The target was the siderophore-iron reductase FhuF.

Target sequence: MMPAAALPTAECADDIAGSFLFSVPRGGVAFCAADLCMPETALVVIEPFLRLNEGGDRAAVISMWSQWYFALLVAPWTRIALLHGWRLPVDPRDIRLTQSESAVPEKFILADRGSKIAAPGDTFALFRQLVDTHLLPVCVAFAHLSGIKPGLFWNNAAIRVAHGIGMAGEQGADTGEARAFLDTKTLADGTPNRLYQPVRLVGHDVGPKIIRRLCCLRYKLSGLEYCPSCPLLVADERKVRHRERQG

Starting binder: KRKKKIKKELKKTEKVFKKEAKKLNEEQKIELHFFFFFAFLAQFPGLTEEEYEIIYNFFLNMFKKHVRQ

All structures and binding effects here were computed rather than measured, and may be mistaken.

## Phe63 to Tyr

In this binder, Phe63 to Tyr reduced predicted binding. On helix 3, either ring rested against target Glu40 and Thr41, but binder Ile30 lost its contact with that threonine. The added hydroxyl gained no evident partner and may have disturbed nearby packing. The starting design remained the current lead.

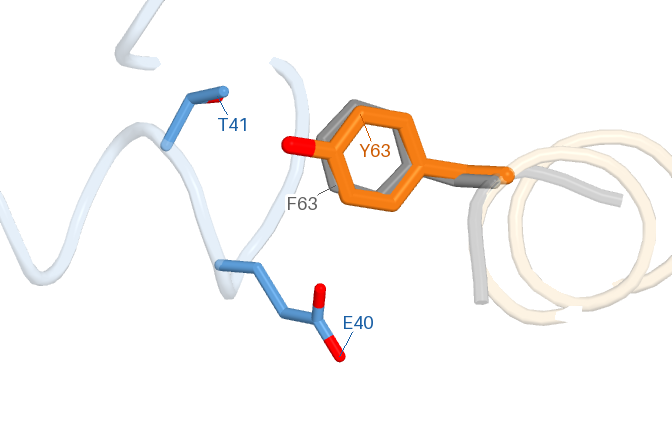
Phe63 to Tyr beside target Glu40 and Thr41, with the old side chain gray, the new one orange and target residues blue. In every panel, a dashed line is a polar contact in that particular model; some don't hold up in repeat predictions, and the text doesn't count them.

## Gly46 to Ser, Tyr52 to Val, Phe63 to Asn

The short version for Gly46 to Ser, Tyr52 to Val and Phe63 to Asn: much worse expected binding. The mutant could not be placed reliably on the target. Loop residue Gly46 had only grazed the surface, whereas Tyr52 had covered target Leu136 and Val140, and Phe63 target Glu40 and Thr41. Losing both rings was a plausible cause, though no substitution was isolated.

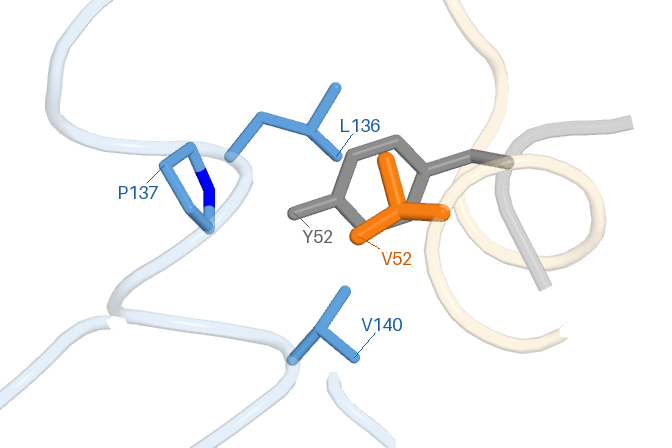
Tyr52 to Val with target Leu136, Pro137 and Val140.

## Glu53 to Tyr

Applied to this binder, Glu53 to Tyr was predicted to be roughly neutral for binding. The helix 3 glutamate had no consistent partner, while the tyrosine reached target Val140. That extra hydrophobic contact brought no clear benefit, and the substitution was not kept.

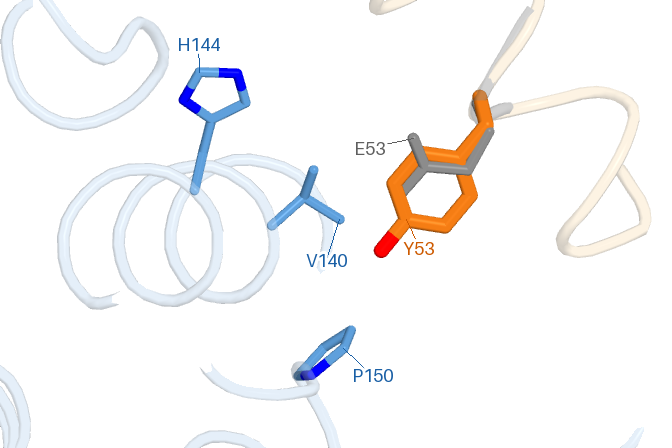
Glu53 to Tyr with target Val140, His144 and Pro150.

## Phe34 to Glu

Summary for Phe34 to Glu: a predicted setback. From helix 2, the ring had lain across target Ala34, Asp35, Cys37 and Met38. Glutamate still touched the methionine but put a negative charge near the aspartate, and the binder shifted, trading contacts elsewhere. Charge repulsion and lost ring packing probably both contributed.

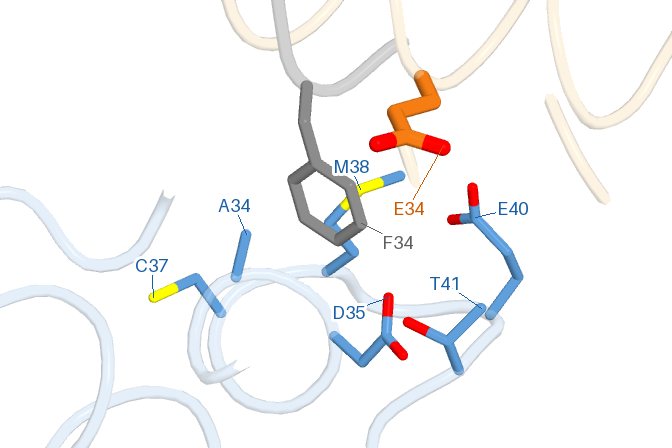
Phe34 to Glu with target residues including Ala34, Asp35, Cys37 and Met38.

## Phe63 to Arg

For the Phe63 to Arg mutant, computed binding showed a loss relative to the current lead. Arginine might have paired with target Glu40, but it left that residue and Thr41 for target Met38. Binder Ile30 and Phe34 also lost contacts, and a new salt bridge from binder Glu49 to target Arg194 apparently did not compensate. As with tyrosine, a more polar side chain seemed to suit this position less well.

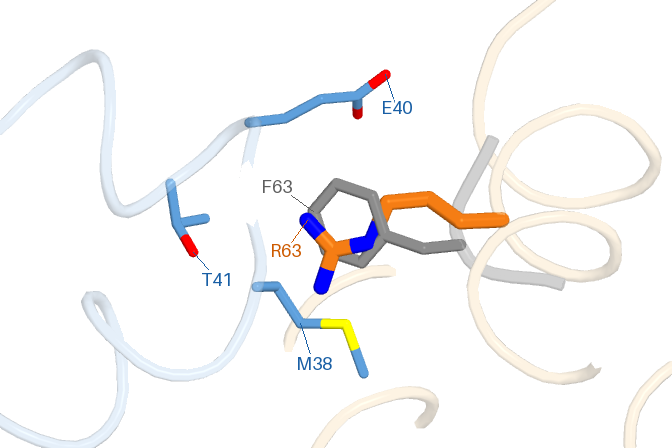
Phe63 to Arg with target Met38, Glu40 and Thr41.

## Asn57 to Asp, Leu60 to Met

Predicted binding verdict for Asn57 to Asp with Leu60 to Met: improved. On helix 3, residue 57 only brushed target His144 before and after. Methionine kept leucine's contact with target Pro39 and also reached His144. Its longer, flexible side chain may have helped, but so may the new charge at 57. This mutant became the current lead.

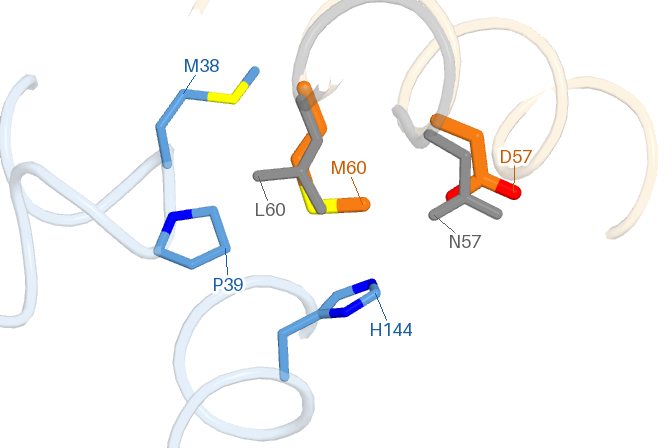
Leu60 to Met and Asn57 to Asp with target Met38, Pro39 and His144.

## Phe37 to Met, Glu49 to Trp, Phe59 to Ile

Together, Phe37 to Met, Glu49 to Trp and Phe59 to Ile sharply reduced predicted binding. No dependable bound arrangement emerged. Phe37, on helix 2, had sat against target Met38 and Pro137, while binder Glu49 and Phe59 had only skimmed target Arg194 and Met38, respectively. Removing the Phe37 ring was a reasonable suspect, but the other substitutions could not be excluded.

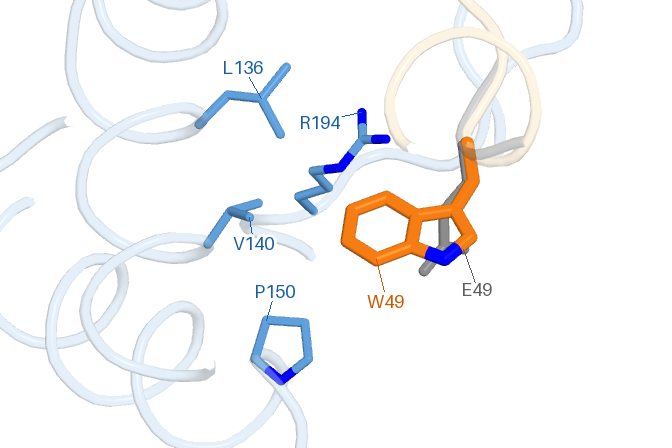
Glu49 to Trp, overlaid on the earlier design's pose, with target Leu136, Val140, Pro150 and Arg194.

## Phe37 to Ala, Tyr56 to Val

The short version for Phe37 to Ala with Tyr56 to Val: binding was predicted to be far weaker. The mutant had no convincing placement. Binder Tyr56, on helix 3, had hydrogen-bonded to the backbone of target Cys37 and touched target Met38, Val140 and His144. Shrinking it along with binder Phe37 probably removed much of the packing around that methionine.

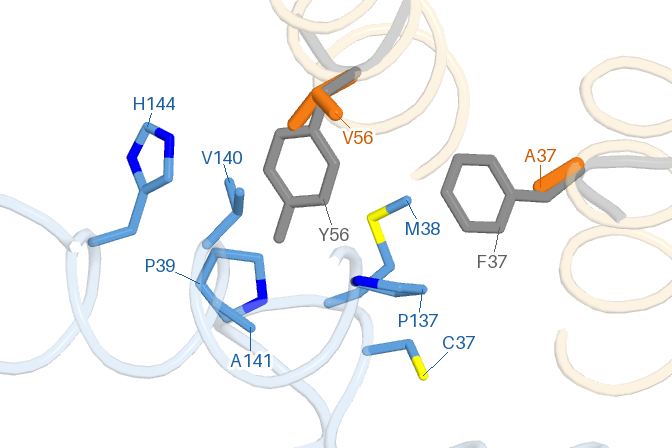
Tyr56 to Val and Phe37 to Ala, overlaid on the earlier design's pose, with target residues including Cys37, Met38, Val140 and His144.

## Phe34 to Tyr

Phe34 to Tyr was predicted to be strongly detrimental to binding. Phenylalanine had fitted against target Ala34, Asp35, Cys37 and Met38, and adding just a hydroxyl left the binder's position uncertain. The site may lack room or a hydrogen-bond partner for that group, though there were no reliable new contacts to confirm this.

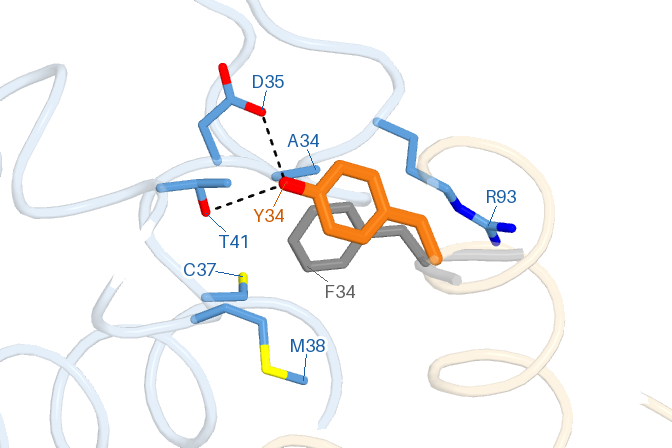
Phe34 to Tyr with target residues including Ala34, Asp35, Cys37 and Met38.

## Phe37 to Ser, Glu49 to Val

Summary for Phe37 to Ser with Glu49 to Val: a large predicted setback. No trustworthy complex was obtained. Small, polar serine would poorly replace a ring against target Met38 and Pro137, and valine would remove a negative charge near target Arg194. Every mutant lacking binder Phe37 had fared badly, but always with other substitutions present.

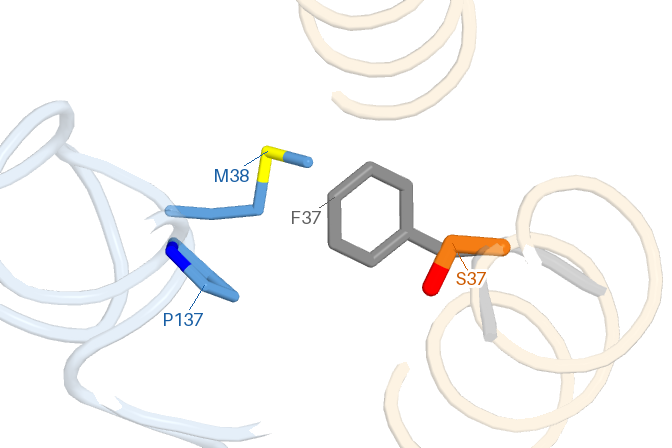
Phe37 to Ser, overlaid on the earlier design's pose, with target Met38 and Pro137.

## Phe34 to Asn, Phe38 to Lys

For Phe34 to Asn with Phe38 to Lys, modelled binding showed a heavy loss relative to the current lead. The binding mode was unresolved. Both helix 2 rings gave way to polar side chains: Phe34 had met the patch around target Asp35, and Phe38 had leaned on target Pro92 and Arg93. Besides the lost packing, lysine may have been repelled by that arginine.

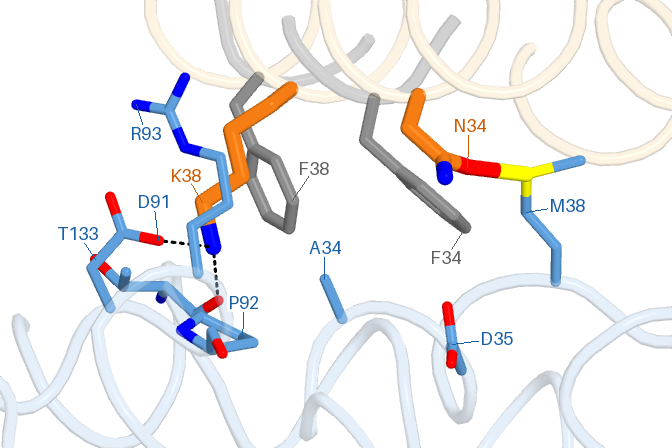
Phe34 to Asn and Phe38 to Lys with target residues including Asp35, Met38, Pro92 and Arg93.

## Phe38 to Met

Predicted binding verdict for Phe38 to Met: greatly worsened. Although methionine is hydrophobic, the mutant could not be positioned with any certainty. This suggested that shape mattered, since a flat ring can lie against target Pro92 and Arg93 in a way that a flexible chain may not reproduce.

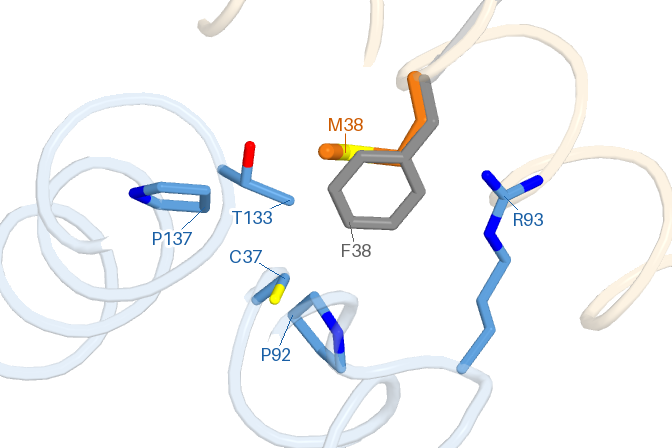
Phe38 to Met, overlaid on the earlier design's pose, with target residues including Cys37, Pro92 and Arg93.

## Tyr52 to His, Tyr56 to Phe, Met60 to Ser

In this binder, Tyr52 to His, Tyr56 to Phe and Met60 to Ser greatly reduced expected binding. His52 still met target Leu136 and Val140. Phe56 lost the hydrogen bond to target Cys37 but stayed well packed, and Ser60 only grazed target Met38, Pro39 and Glu40. Smaller side chains at 52 and 60 may have loosened the fit, but the contacts did not fully explain so large a drop.

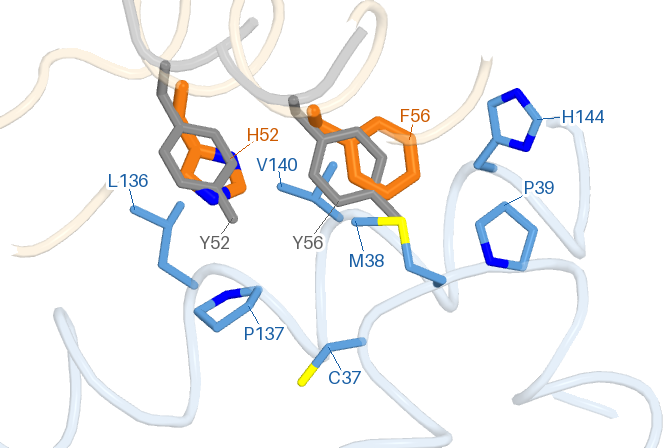
Tyr56 to Phe and Tyr52 to His with target residues including Cys37, Met38, Leu136 and Val140.

## His33 to Phe

The short version for His33 to Phe: better predicted binding. The helix 2 histidine had hardly reached target Met38 in the current lead, whereas phenylalanine settled against it. Binder Phe38 also gained contact with target Cys37, and binder Tyr56 with target Ala141. A larger, nonpolar ring probably suited the methionine better. This mutant became the current lead, retaining Asp57 and Met60.

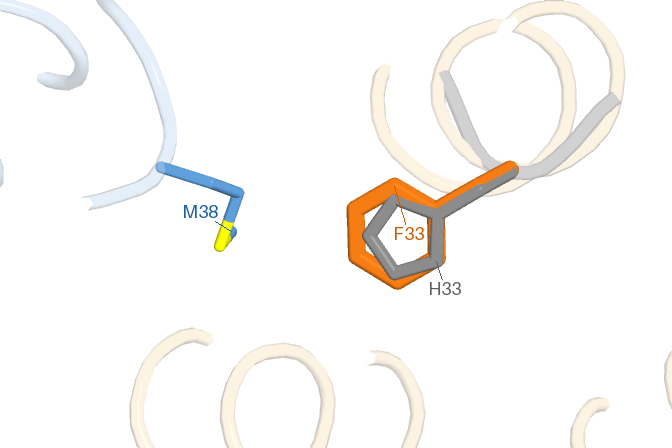
His33 to Phe with target Met38.

## Lys64 to Leu

Lys64 to Leu was predicted to be detrimental to binding. On helix 3, lysine had lightly touched target Glu40. Leucine made fuller contact, and binder Glu49 gained a salt bridge to target Arg194, so the contacts alone did not explain the loss. Removing a positive charge near an acidic residue may have outweighed them. Lys64 was retained.

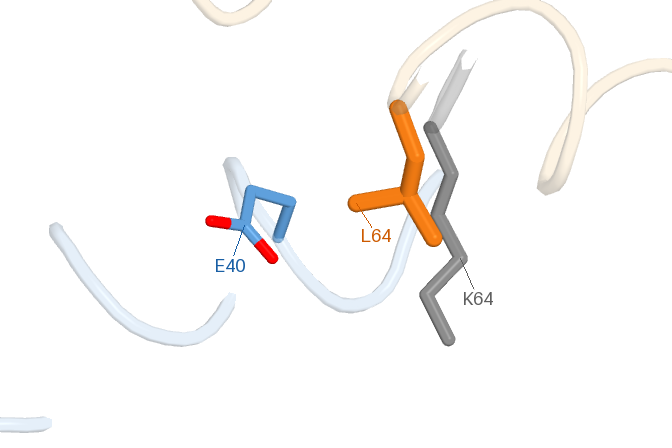
Lys64 to Leu with target Glu40.

## Ile30 to Lys, Tyr56 to Phe, Met60 to Asn

Summary for Ile30 to Lys, Tyr56 to Phe and Met60 to Asn: a predicted improvement. On helix 2, Lys30 kept the contact with target Thr41 and added a salt bridge to target Asp35. Phe56 kept most of tyrosine's packing without its hydrogen bond, and Asn60 touched target Pro39 but no longer His144. Binder Phe34 and Phe37 lost target Cys37 and Pro137, respectively. The salt bridge may have outweighed these losses, though it was not tested alone. All three substitutions were kept.

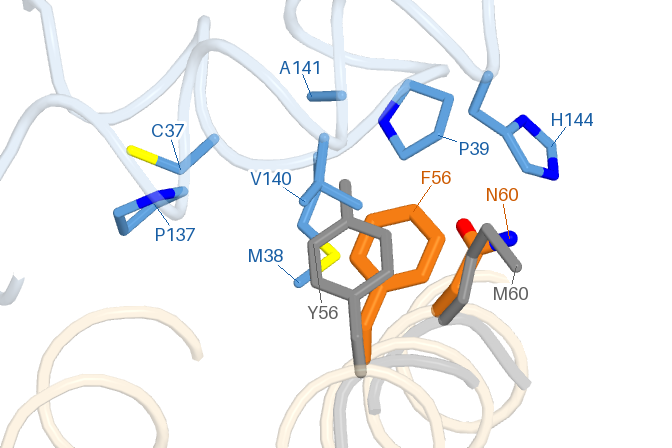
Tyr56 to Phe and Met60 to Asn with target residues including Met38, Pro39, Val140 and His144.

## The final design and what FhuF favored

The last mutant was the best overall, with far better predicted binding than the start. It carried Ile30 to Lys, His33 to Phe, Tyr56 to Phe, Asn57 to Asp and Leu60 to Asn.

Final binder: KRKKKIKKELKKTEKVFKKEAKKLNEEQKKELFFFFFFAFLAQFPGLTEEEYEIIFDFFNNMFKKHVRQ

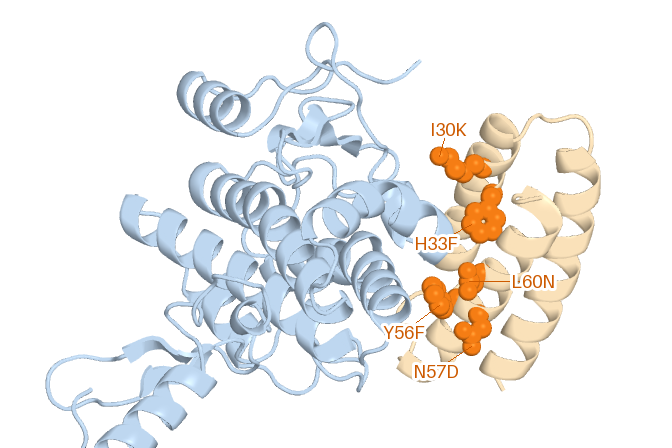
The final complex, with the target pale blue, the binder pale orange and side chains that differ from the start as orange spheres.

The predictions favored an aromatic face around target Met38, formed by phenylalanines at binder positions 33, 34, 37 and 56. Binder Phe38 extended it to target Pro92 and Arg93, Tyr52 to target Leu136 and Val140, and Phe63 to target Glu40 and Thr41. Single substitutions supported phenylalanine at 33, 34, 38 and 63, while the case for rings at 37, 52 and 56 rested on combined mutants. Improved designs had either Tyr or Phe at 56, and either Met or Asn at 60.

Around that face, the favored design had complementary charges: binder Lys30 by target Asp35, Glu49 by target Arg194, and Lys64 and Arg68 by target Glu40. The predictions argued against shrinking the central rings, adding hydroxyls or charges at 34 or 63, and trading Lys64 for leucine. Added contact alone did not reliably improve predicted binding.